Engineer: The target is the translesion error-prone DNA polymerase V autoproteolytic subunit: MSFSILGPIAEGGLKLPLCSFRVPAGFPSPAADHIEAHISLDEVLNIRAPHVYLVSIAGESMQGAGIFEGDLAVVDRALEPVHGHIVVALLNNEPVCKRLCLRGKEVILLSENPKYPPRYVLEGDELVIWGVITCSVRSHV

The starting nanobody is: QLQLVESGGGLVQAGGSMRLSCAASRNIQFEINGWHRQAPGKQRELVAKISFRATKYADSVKGRFTISRDNTKNTVYLQMNSLKVEDTAVYYCAAEDPLLKEKYWGQGTQVTVSS

The predicted pose of the binder on its target:
Amino acid sequence: MSFSILGPIAEGGLKLPLCSFRVPAGFPSPAADHIEAHISLDEVLNIRAPHVYLVSIAGESMQGAGIFEGDLAVVDRALEPVHGHIVVALLNNEPVCKRLCLRGKEVILLSENPKYPPRYVLEGDELVIWGVITCSVRSHV
Amino acid sequence: QLQLVESGGGLVQAGGSMRLSCAASRNIQFEINGWHRQAPGKQRELVAKISFRATKYADSVKGRFTISRDNTKNTVYLQMNSLKVEDTAVYYCAAEDPLLKEKYWGQGTQVTVSS
């Protein structure tokens, strides 16, 4: 899998109305009397510039985590990478997006797609974790 | 923006030990962190580097030097044991982001090993 860095996220997003009801598919948009709060996407996505970046996702190795080709991923470069996190990394200078599996001294990079076997990080490999994916954004238009 | 500040250098007798510290102005765990040195009349050379759970050392320092990192303090260390006169150099801290193509250096700290 590959990705492209789009850049850091600017501060100060526009506040948008948050509706208080559940919206089933095909439900018409209700009147403003269901608005409980106004929040920004910065708040929803928990973004902290300057250490938060957007990347564009390529390939299919993370489909089982709901991350697809063409999605935007929000990457946090202050959050400590731990077991179970999805990370953007370089393994021997190869850009990868994988789930981090830490077992004692073992470091394993897992795909969320059965087509791709686990990647064991072996002695002599160089792994640079560039950041942790906290959210992804998918356009349906 | 990243600032790196080395400390801990000075004069030490051959066979002694010294620890260098590199304080970063922000979290640097997502960079390749390293120590380099430059002896008079020589080119700057890599001494040690640390990435996610992996370290590498120059052959001339293996078994004597140890790089480590404390991410809660944004600090990288170089523990230098069994020092030799040949280790005399200015030691520089570095942080490198290979995806953004950015490399940051500290001001350097002098290490002098006397016989």

All structures and binding effects here are computed predictions, not measurements.

Is a gain, a loss or no change predicted from Phe30Ile/Leu100Ile?

Analyst: Essentially no change, so the start remains the current lead. Binder Phe30, numbered sequentially, lies in CDR1 against target Arg77, Pro81, Ile129 and Trp130, whereas isoleucine finds no lasting contact. In CDR3, Ile100 keeps leucine's contacts with target Ile5, Tyr53 and Trp130. The ring at 30 seems dispensable.

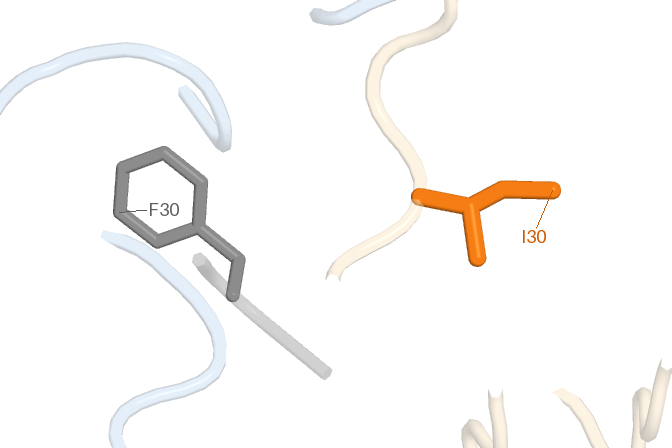
Phe30Ile, with the old binder overlaid on the new pose: old side chain gray, new orange, and target residues, otherwise blue, too distant to draw. In every panel, a dashed line is a polar contact in that particular model; the text counts only contacts that most of the models share.

Engineer: True or false: Phe52Leu/Asp97Arg is expected to favor binding.

Analyst: False; it is expected to disfavor binding strongly, and no reliable pose emerges. Binder Phe52 normally fills a hydrophobic patch of target Leu100, Leu102, Val107, Leu127 and Ile129. Binder Asp97 forms a salt bridge with target Arg77, which another arginine would probably repel.

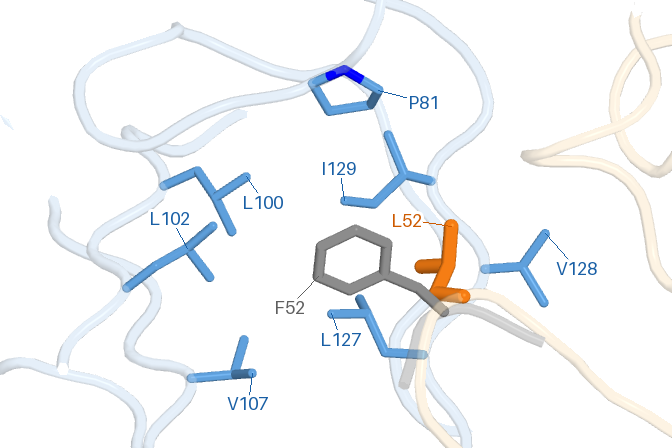
Phe52Leu overlaid on the earlier pose, among target Leu100, Leu102, Val107, Leu127 and Ile129.

Engineer: Is Arg53Leu/Asp97Asn a predicted upgrade?

Analyst: No, a large downgrade, with uncertain placement. Leucine cannot reproduce binder Arg53's hydrogen bond to the backbone of target Gly104. Asparagine resembles aspartate in shape but lacks the charge to pair with target Arg77. Either loss could matter.

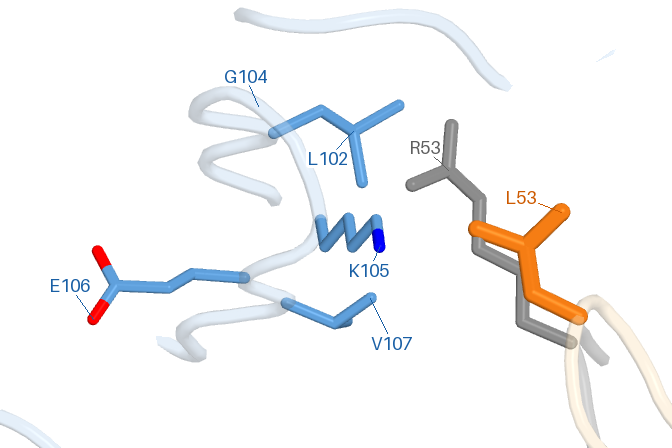
Arg53Leu beside target Leu102, Gly104 and Val107.

Engineer: In modelled binding, is Asp97Thr/Leu99Gly an improvement or a regression?

Analyst: A severe regression, without a dependable pose. The charge at binder position 97 goes again, and glycine removes the side chain that rests on target Phe3, Ile5, Leu90 and Trp130.

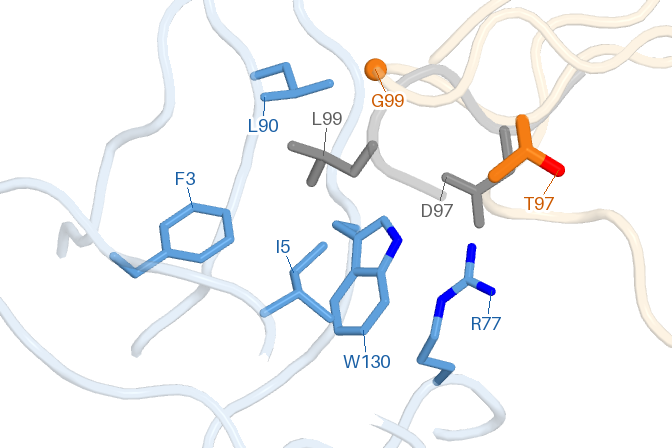
Asp97Thr/Leu99Gly with target Phe3, Ile5, Arg77, Leu90 and Trp130.

Engineer: Is Arg53Lys/Leu100Ser predicted to strengthen or weaken binding?

Analyst: To weaken it greatly, leaving the pose unresolved. Lysine keeps the charge but may not reach target Gly104. Serine is small and polar, probably a poor cover for target Ile5, Tyr53 and Trp130.

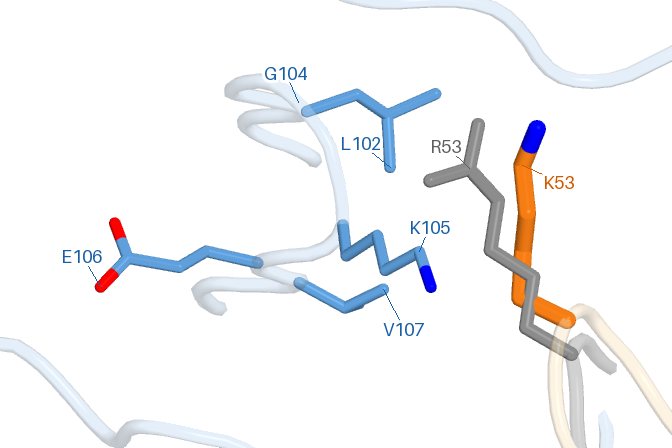
Arg53Lys near target Leu102, Gly104 and Val107.

Engineer: Gain, loss or no change from Asn27Asp/Asp97Trp?

Analyst: A large predicted loss, with no trustworthy pose. Binder Asn27 only grazes the target, whereas Asp97 both pairs with target Arg77 and hydrogen-bonds to Trp130. That makes the bulky, uncharged tryptophan the likelier cause.

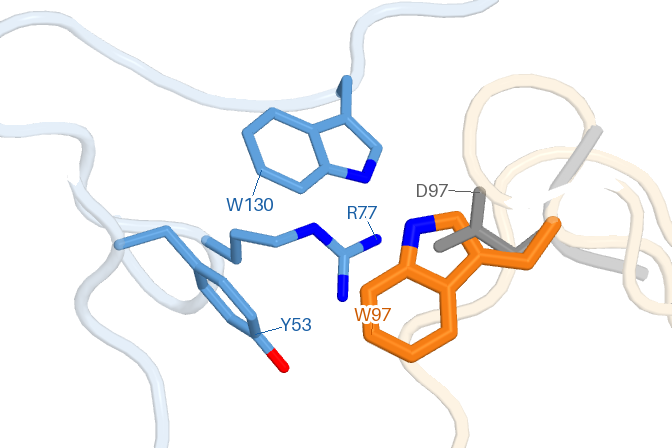
Asp97Trp with target Tyr53, Arg77 and Trp130.

Engineer: True or false: relative to the current lead, Phe30Arg/Asp97Asn would favor predicted binding.

Analyst: False; it fares far worse and cannot be placed reliably. The design removes an acid beside target Arg77 and adds a positive charge where binder Phe30 touched that same residue, plausibly replacing attraction with repulsion.

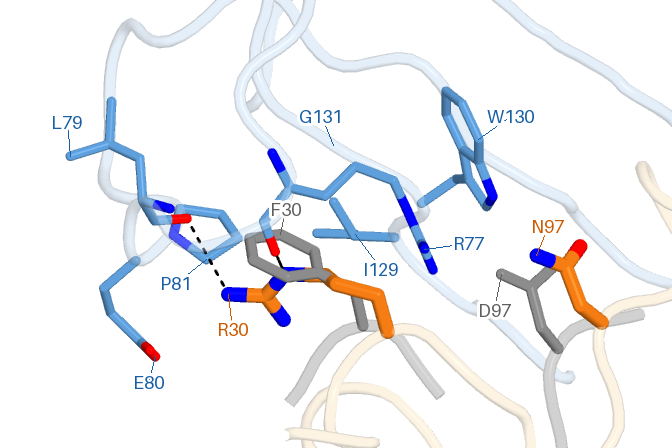
Phe30Arg/Asp97Asn near target Arg77, Glu80, Pro81 and Trp130.

Engineer: Is Lys49Ala/Asp97Tyr an upgrade?

Analyst: No, a steep predicted downgrade. The pose is uncertain, but neither replacement can keep its predecessor's salt bridge: binder Lys49 to target Glu126, or binder Asp97 to target Arg77.

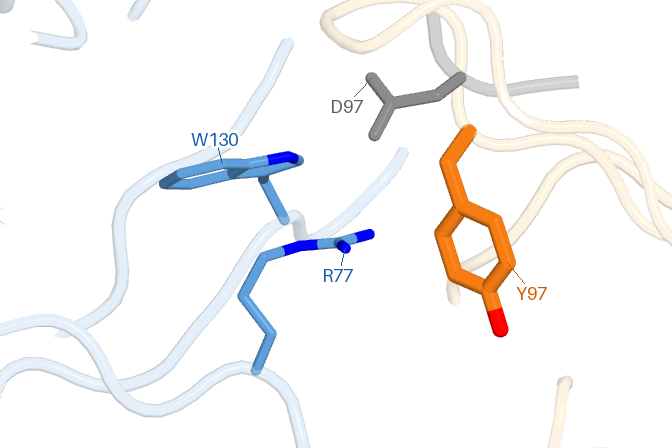
Asp97Tyr beside target Arg77 and Trp130.

Engineer: Is Phe30Lys/Leu100Ile an improvement or a regression over the current lead?

Analyst: A predicted regression, with no settled pose. It differs from the neutral Phe30Ile/Leu100Ile design only at binder position 30, so lysine suits that spot less than isoleucine, perhaps because target Arg77 is also positive.

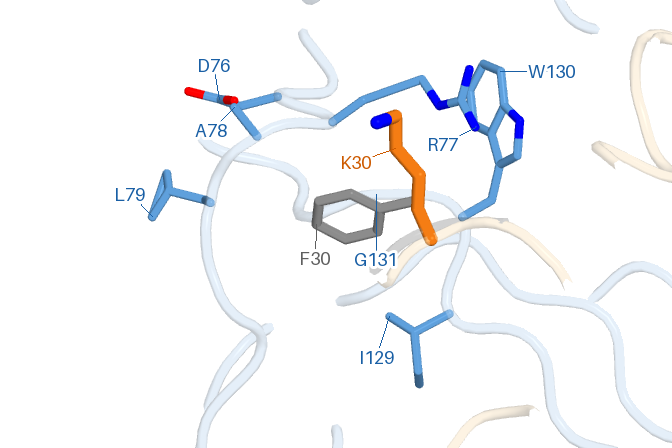
Phe30Lys near target Asp76, Arg77, Ile129 and Trp130.

Engineer: Is Asn27Asp/Phe30Thr expected to strengthen or weaken binding?

Analyst: Neither; predicted binding stays about the same, and the start remains the current lead. Binder Asp27 only brushes target Ala78, while Thr30 hydrogen-bonds to target Arg77 and touches Trp130. Binder Gln29 gains hydrogen bonds to the target backbone at Ala78 and Leu79, possibly offsetting the lost ring.

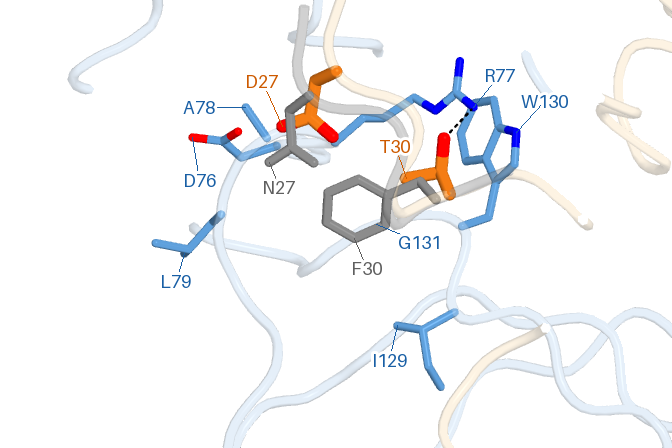
Asn27Asp/Phe30Thr with target Arg77, Ala78, Leu79 and Trp130.

Engineer: Gain, loss or no change from Phe30Gly/Ser51Glu?

Analyst: A large predicted gain, making this the current lead. Gly30 gives up the ring's packing but keeps the backbone hydrogen bond to target Arg77. Binder Gln29 bonds to the target backbone at Ala78 and Leu79, and binder Phe52 reaches target Pro81. Glu51 trades serine's bond to the backbone of target Leu127 for contact with Glu126, despite their like charges. Glycine may let CDR1 settle better, but the contacts do not fully explain the gain, and neither mutation is isolated.

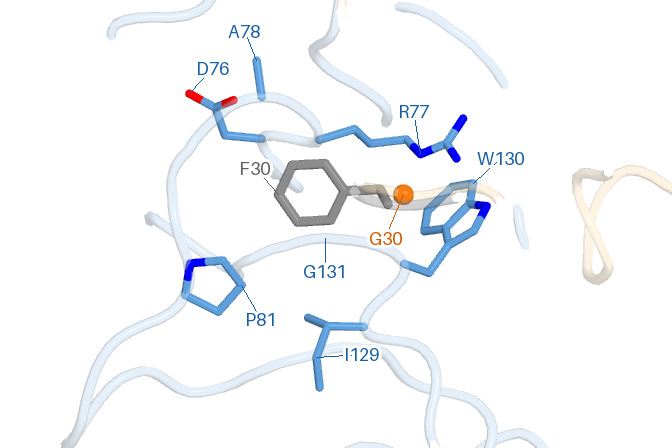
Phe30Gly with target Arg77, Ala78, Pro81 and Trp130.

Engineer: True or false: adding Glu51Tyr/Ala54Arg is predicted to favor binding.

Analyst: True, and this becomes the current lead, retaining Gly30. Tyr51 replaces the like-charge pairing with a hydrogen bond to target Glu126 and lies along Leu127 and Val128. Where alanine had no stable contact, Arg54 forms a salt bridge with target Glu123 and bonds to the backbone of Val121 and Leu122. Binder Lys56 takes over from Lys49 in pairing with target Glu126. Both mutations plausibly suit this acidic stretch.

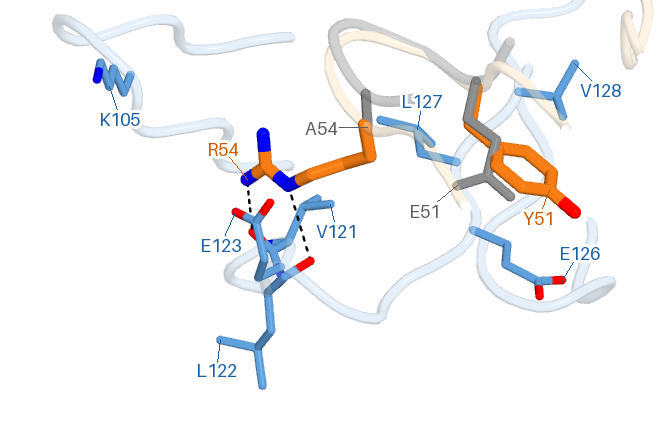
Glu51Tyr/Ala54Arg with target Val121, Leu122, Glu123, Glu126 and Val128.

Engineer: Is Gly30Trp/Pro98Ile an upgrade on that?

Analyst: No, a major predicted downgrade. Trp30 packs broadly, including against target Arg77, Pro81 and Trp130, and Ile98 touches target Leu90 as proline did. However, binder Asn27 loses target Ala78, and binder Gln29 loses its bond to target Leu79. Bulk may displace CDR1, or removing proline may loosen CDR3.

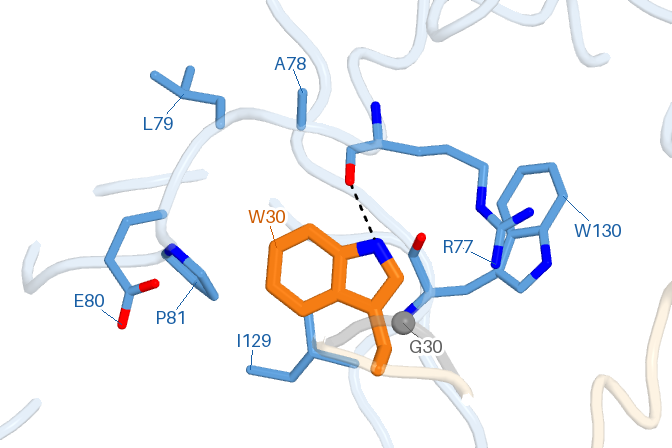
Gly30Trp among target Arg77, Leu79, Glu80, Pro81 and Trp130.

Engineer: In computed binding, is Gln29Leu/Gly30Tyr an improvement or a regression?

Analyst: A regression. Leu29 touches target Ala78 and Glu80 but cannot keep glutamine's bond to the backbone of Leu79. Tyr30 supplies one and covers target Pro81 and Trp130, yet binder Tyr51 loses its bond to target Glu126 and its contact with Leu127. Filling this space may disturb CDR2's fit.

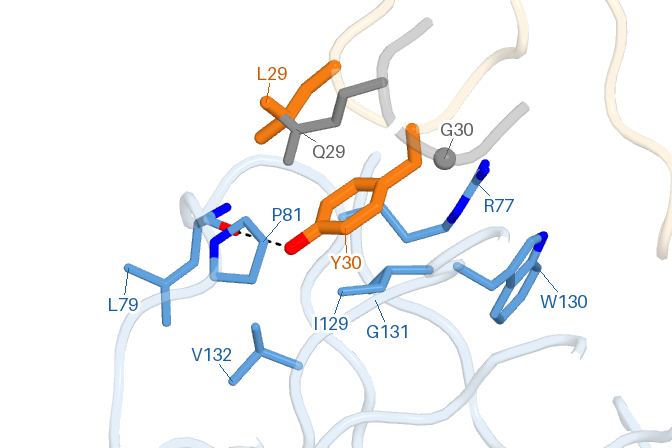
Gln29Leu/Gly30Tyr near target Arg77, Leu79, Pro81 and Trp130.

Engineer: Is Asn27Ser/Asp97Ser predicted to strengthen or weaken binding?

Analyst: To weaken it sharply. Ser27 only skims target Ala78, and Ser97 loses both the salt bridge to target Arg77 and the hydrogen bond to Trp130. Binder Glu31 now pairs with that arginine, apparently without compensating, while binder Arg26 brings a like charge close.

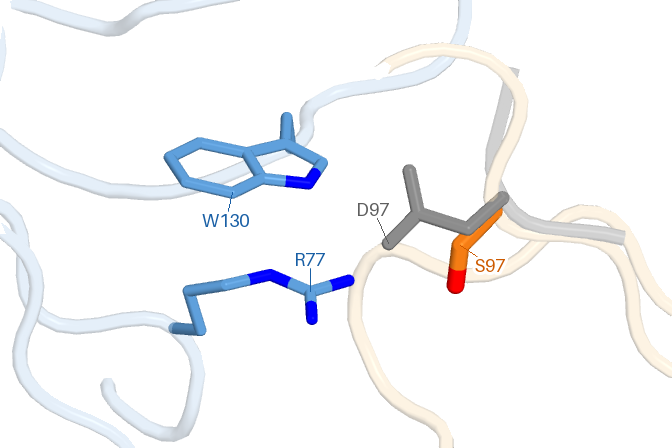
Asp97Ser beside target Arg77 and Trp130.

Engineer: Gain, loss or no change from Asp97Asn/Leu99Ser?

Analyst: A heavy predicted loss, with no credible pose. CDR3 gives up its charge facing target Arg77 and the leucine covering target Phe3, Ile5, Leu90, Pro95 and Trp130. Both probably contribute.

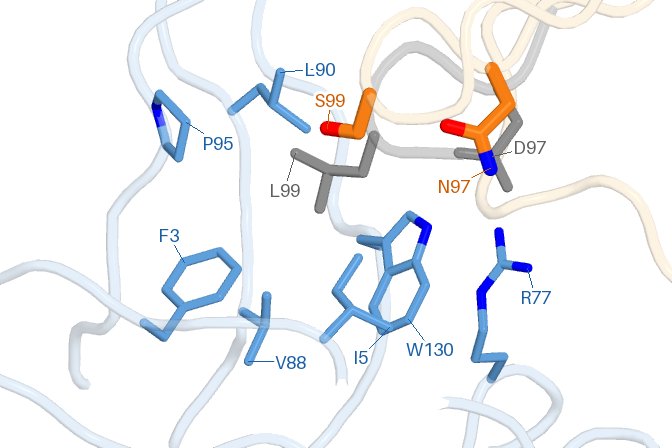
Asp97Asn/Leu99Ser overlaid on the earlier pose, with target Phe3, Ile5, Arg77, Leu90 and Trp130.

Engineer: True or false: Tyr51Arg/Arg53Lys would favor binding over the current lead.

Analyst: False; it is predicted to disfavor binding. Arg51 gains a salt bridge to target Glu126 but loses tyrosine's packing against Leu127 and Val128. Lys53 keeps target Leu102 but loses Val107 and Gly104. Binder Phe52 also loses its backbone pairing with target Leu127, suggesting that close fit matters more here than added charge.

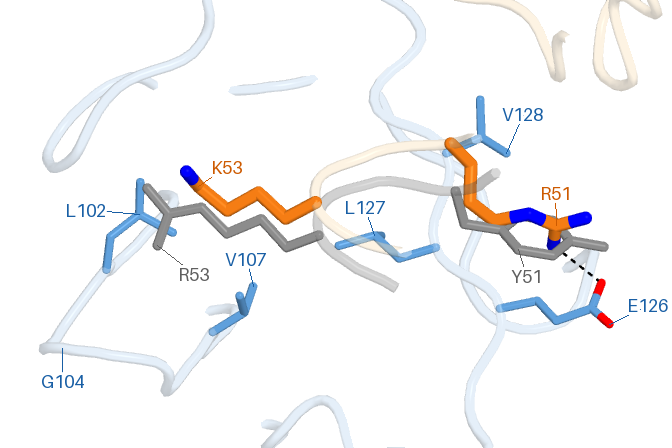
Tyr51Arg/Arg53Lys with target Leu102, Gly104, Val107, Glu126 and Leu127.

Engineer: Is Asn27Leu/Gly30Ala a predicted upgrade?

Analyst: No, a downgrade. Neither new residue holds a contact, so position 27's packing against target Ala78 and position 30's backbone bond to target Arg77 disappear. Binder Gln29 shifts from target Leu79 to Pro50 and Arg77. Either mutation might rearrange CDR1.

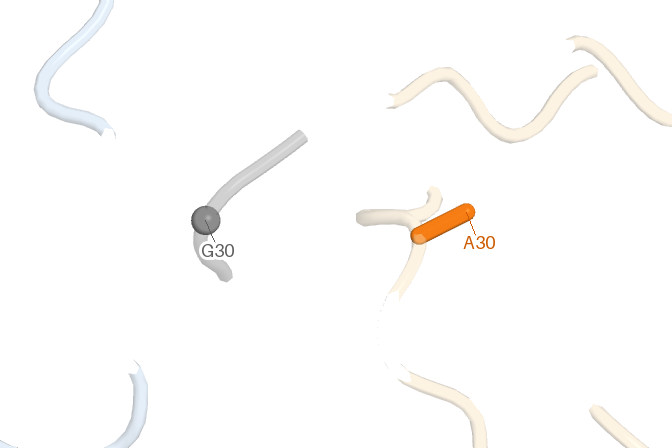
Gly30Ala, with the old binder overlaid on the new pose and no target residue near enough to draw.

Engineer: Which design comes out best overall?

Analyst: The one carrying Phe30Gly/Ser51Tyr/Ala54Arg, predicted to bind far better than the start, with a confidently modelled interface: QLQLVESGGGLVQAGGSMRLSCAASRNIQGEINGWHRQAPGKQRELVAKIYFRRTKYADSVKGRFTISRDNTKNTVYLQMNSLKVEDTAVYYCAAEDPLLKEKYWGQGTQVTVSS

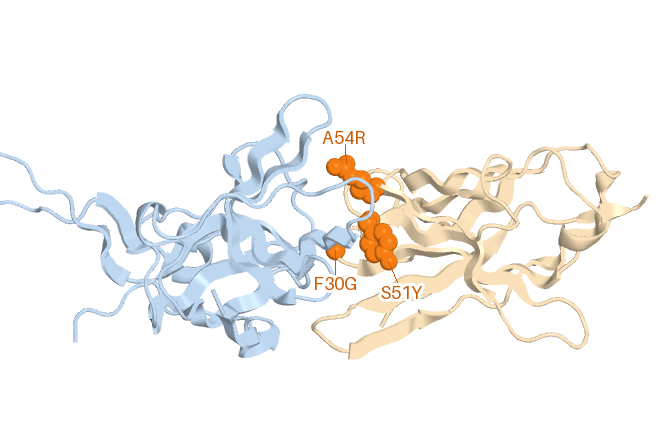
The final complex, with the target pale blue, the binder pale orange and side chains differing from the start as orange spheres.

Engineer: What does this target want from a binder?

Analyst: In CDR3, the predictions favor Asp97 facing target Arg77 and Trp130; every design replacing it fares far worse, though always alongside another mutation. They also favor hydrophobic side chains around target Ile5 and Trp130: leucine at binder position 99, and leucine or apparently isoleucine at 100.

In CDR2, they favor Phe52 on the hydrophobic patch, Arg53 reaching target Gly104, and Tyr51, Arg54 and Lys56 offering hydrogen bonds or positive charge to target Glu123 and Glu126.

In CDR1, they favor Gly30, with Gln29 bonding to the target's backbone. They argue against positive charge near target Arg77, tiny or polar replacements for the CDR3 leucines, and bulk at binder position 30, where extra contacts do not bring better predicted binding.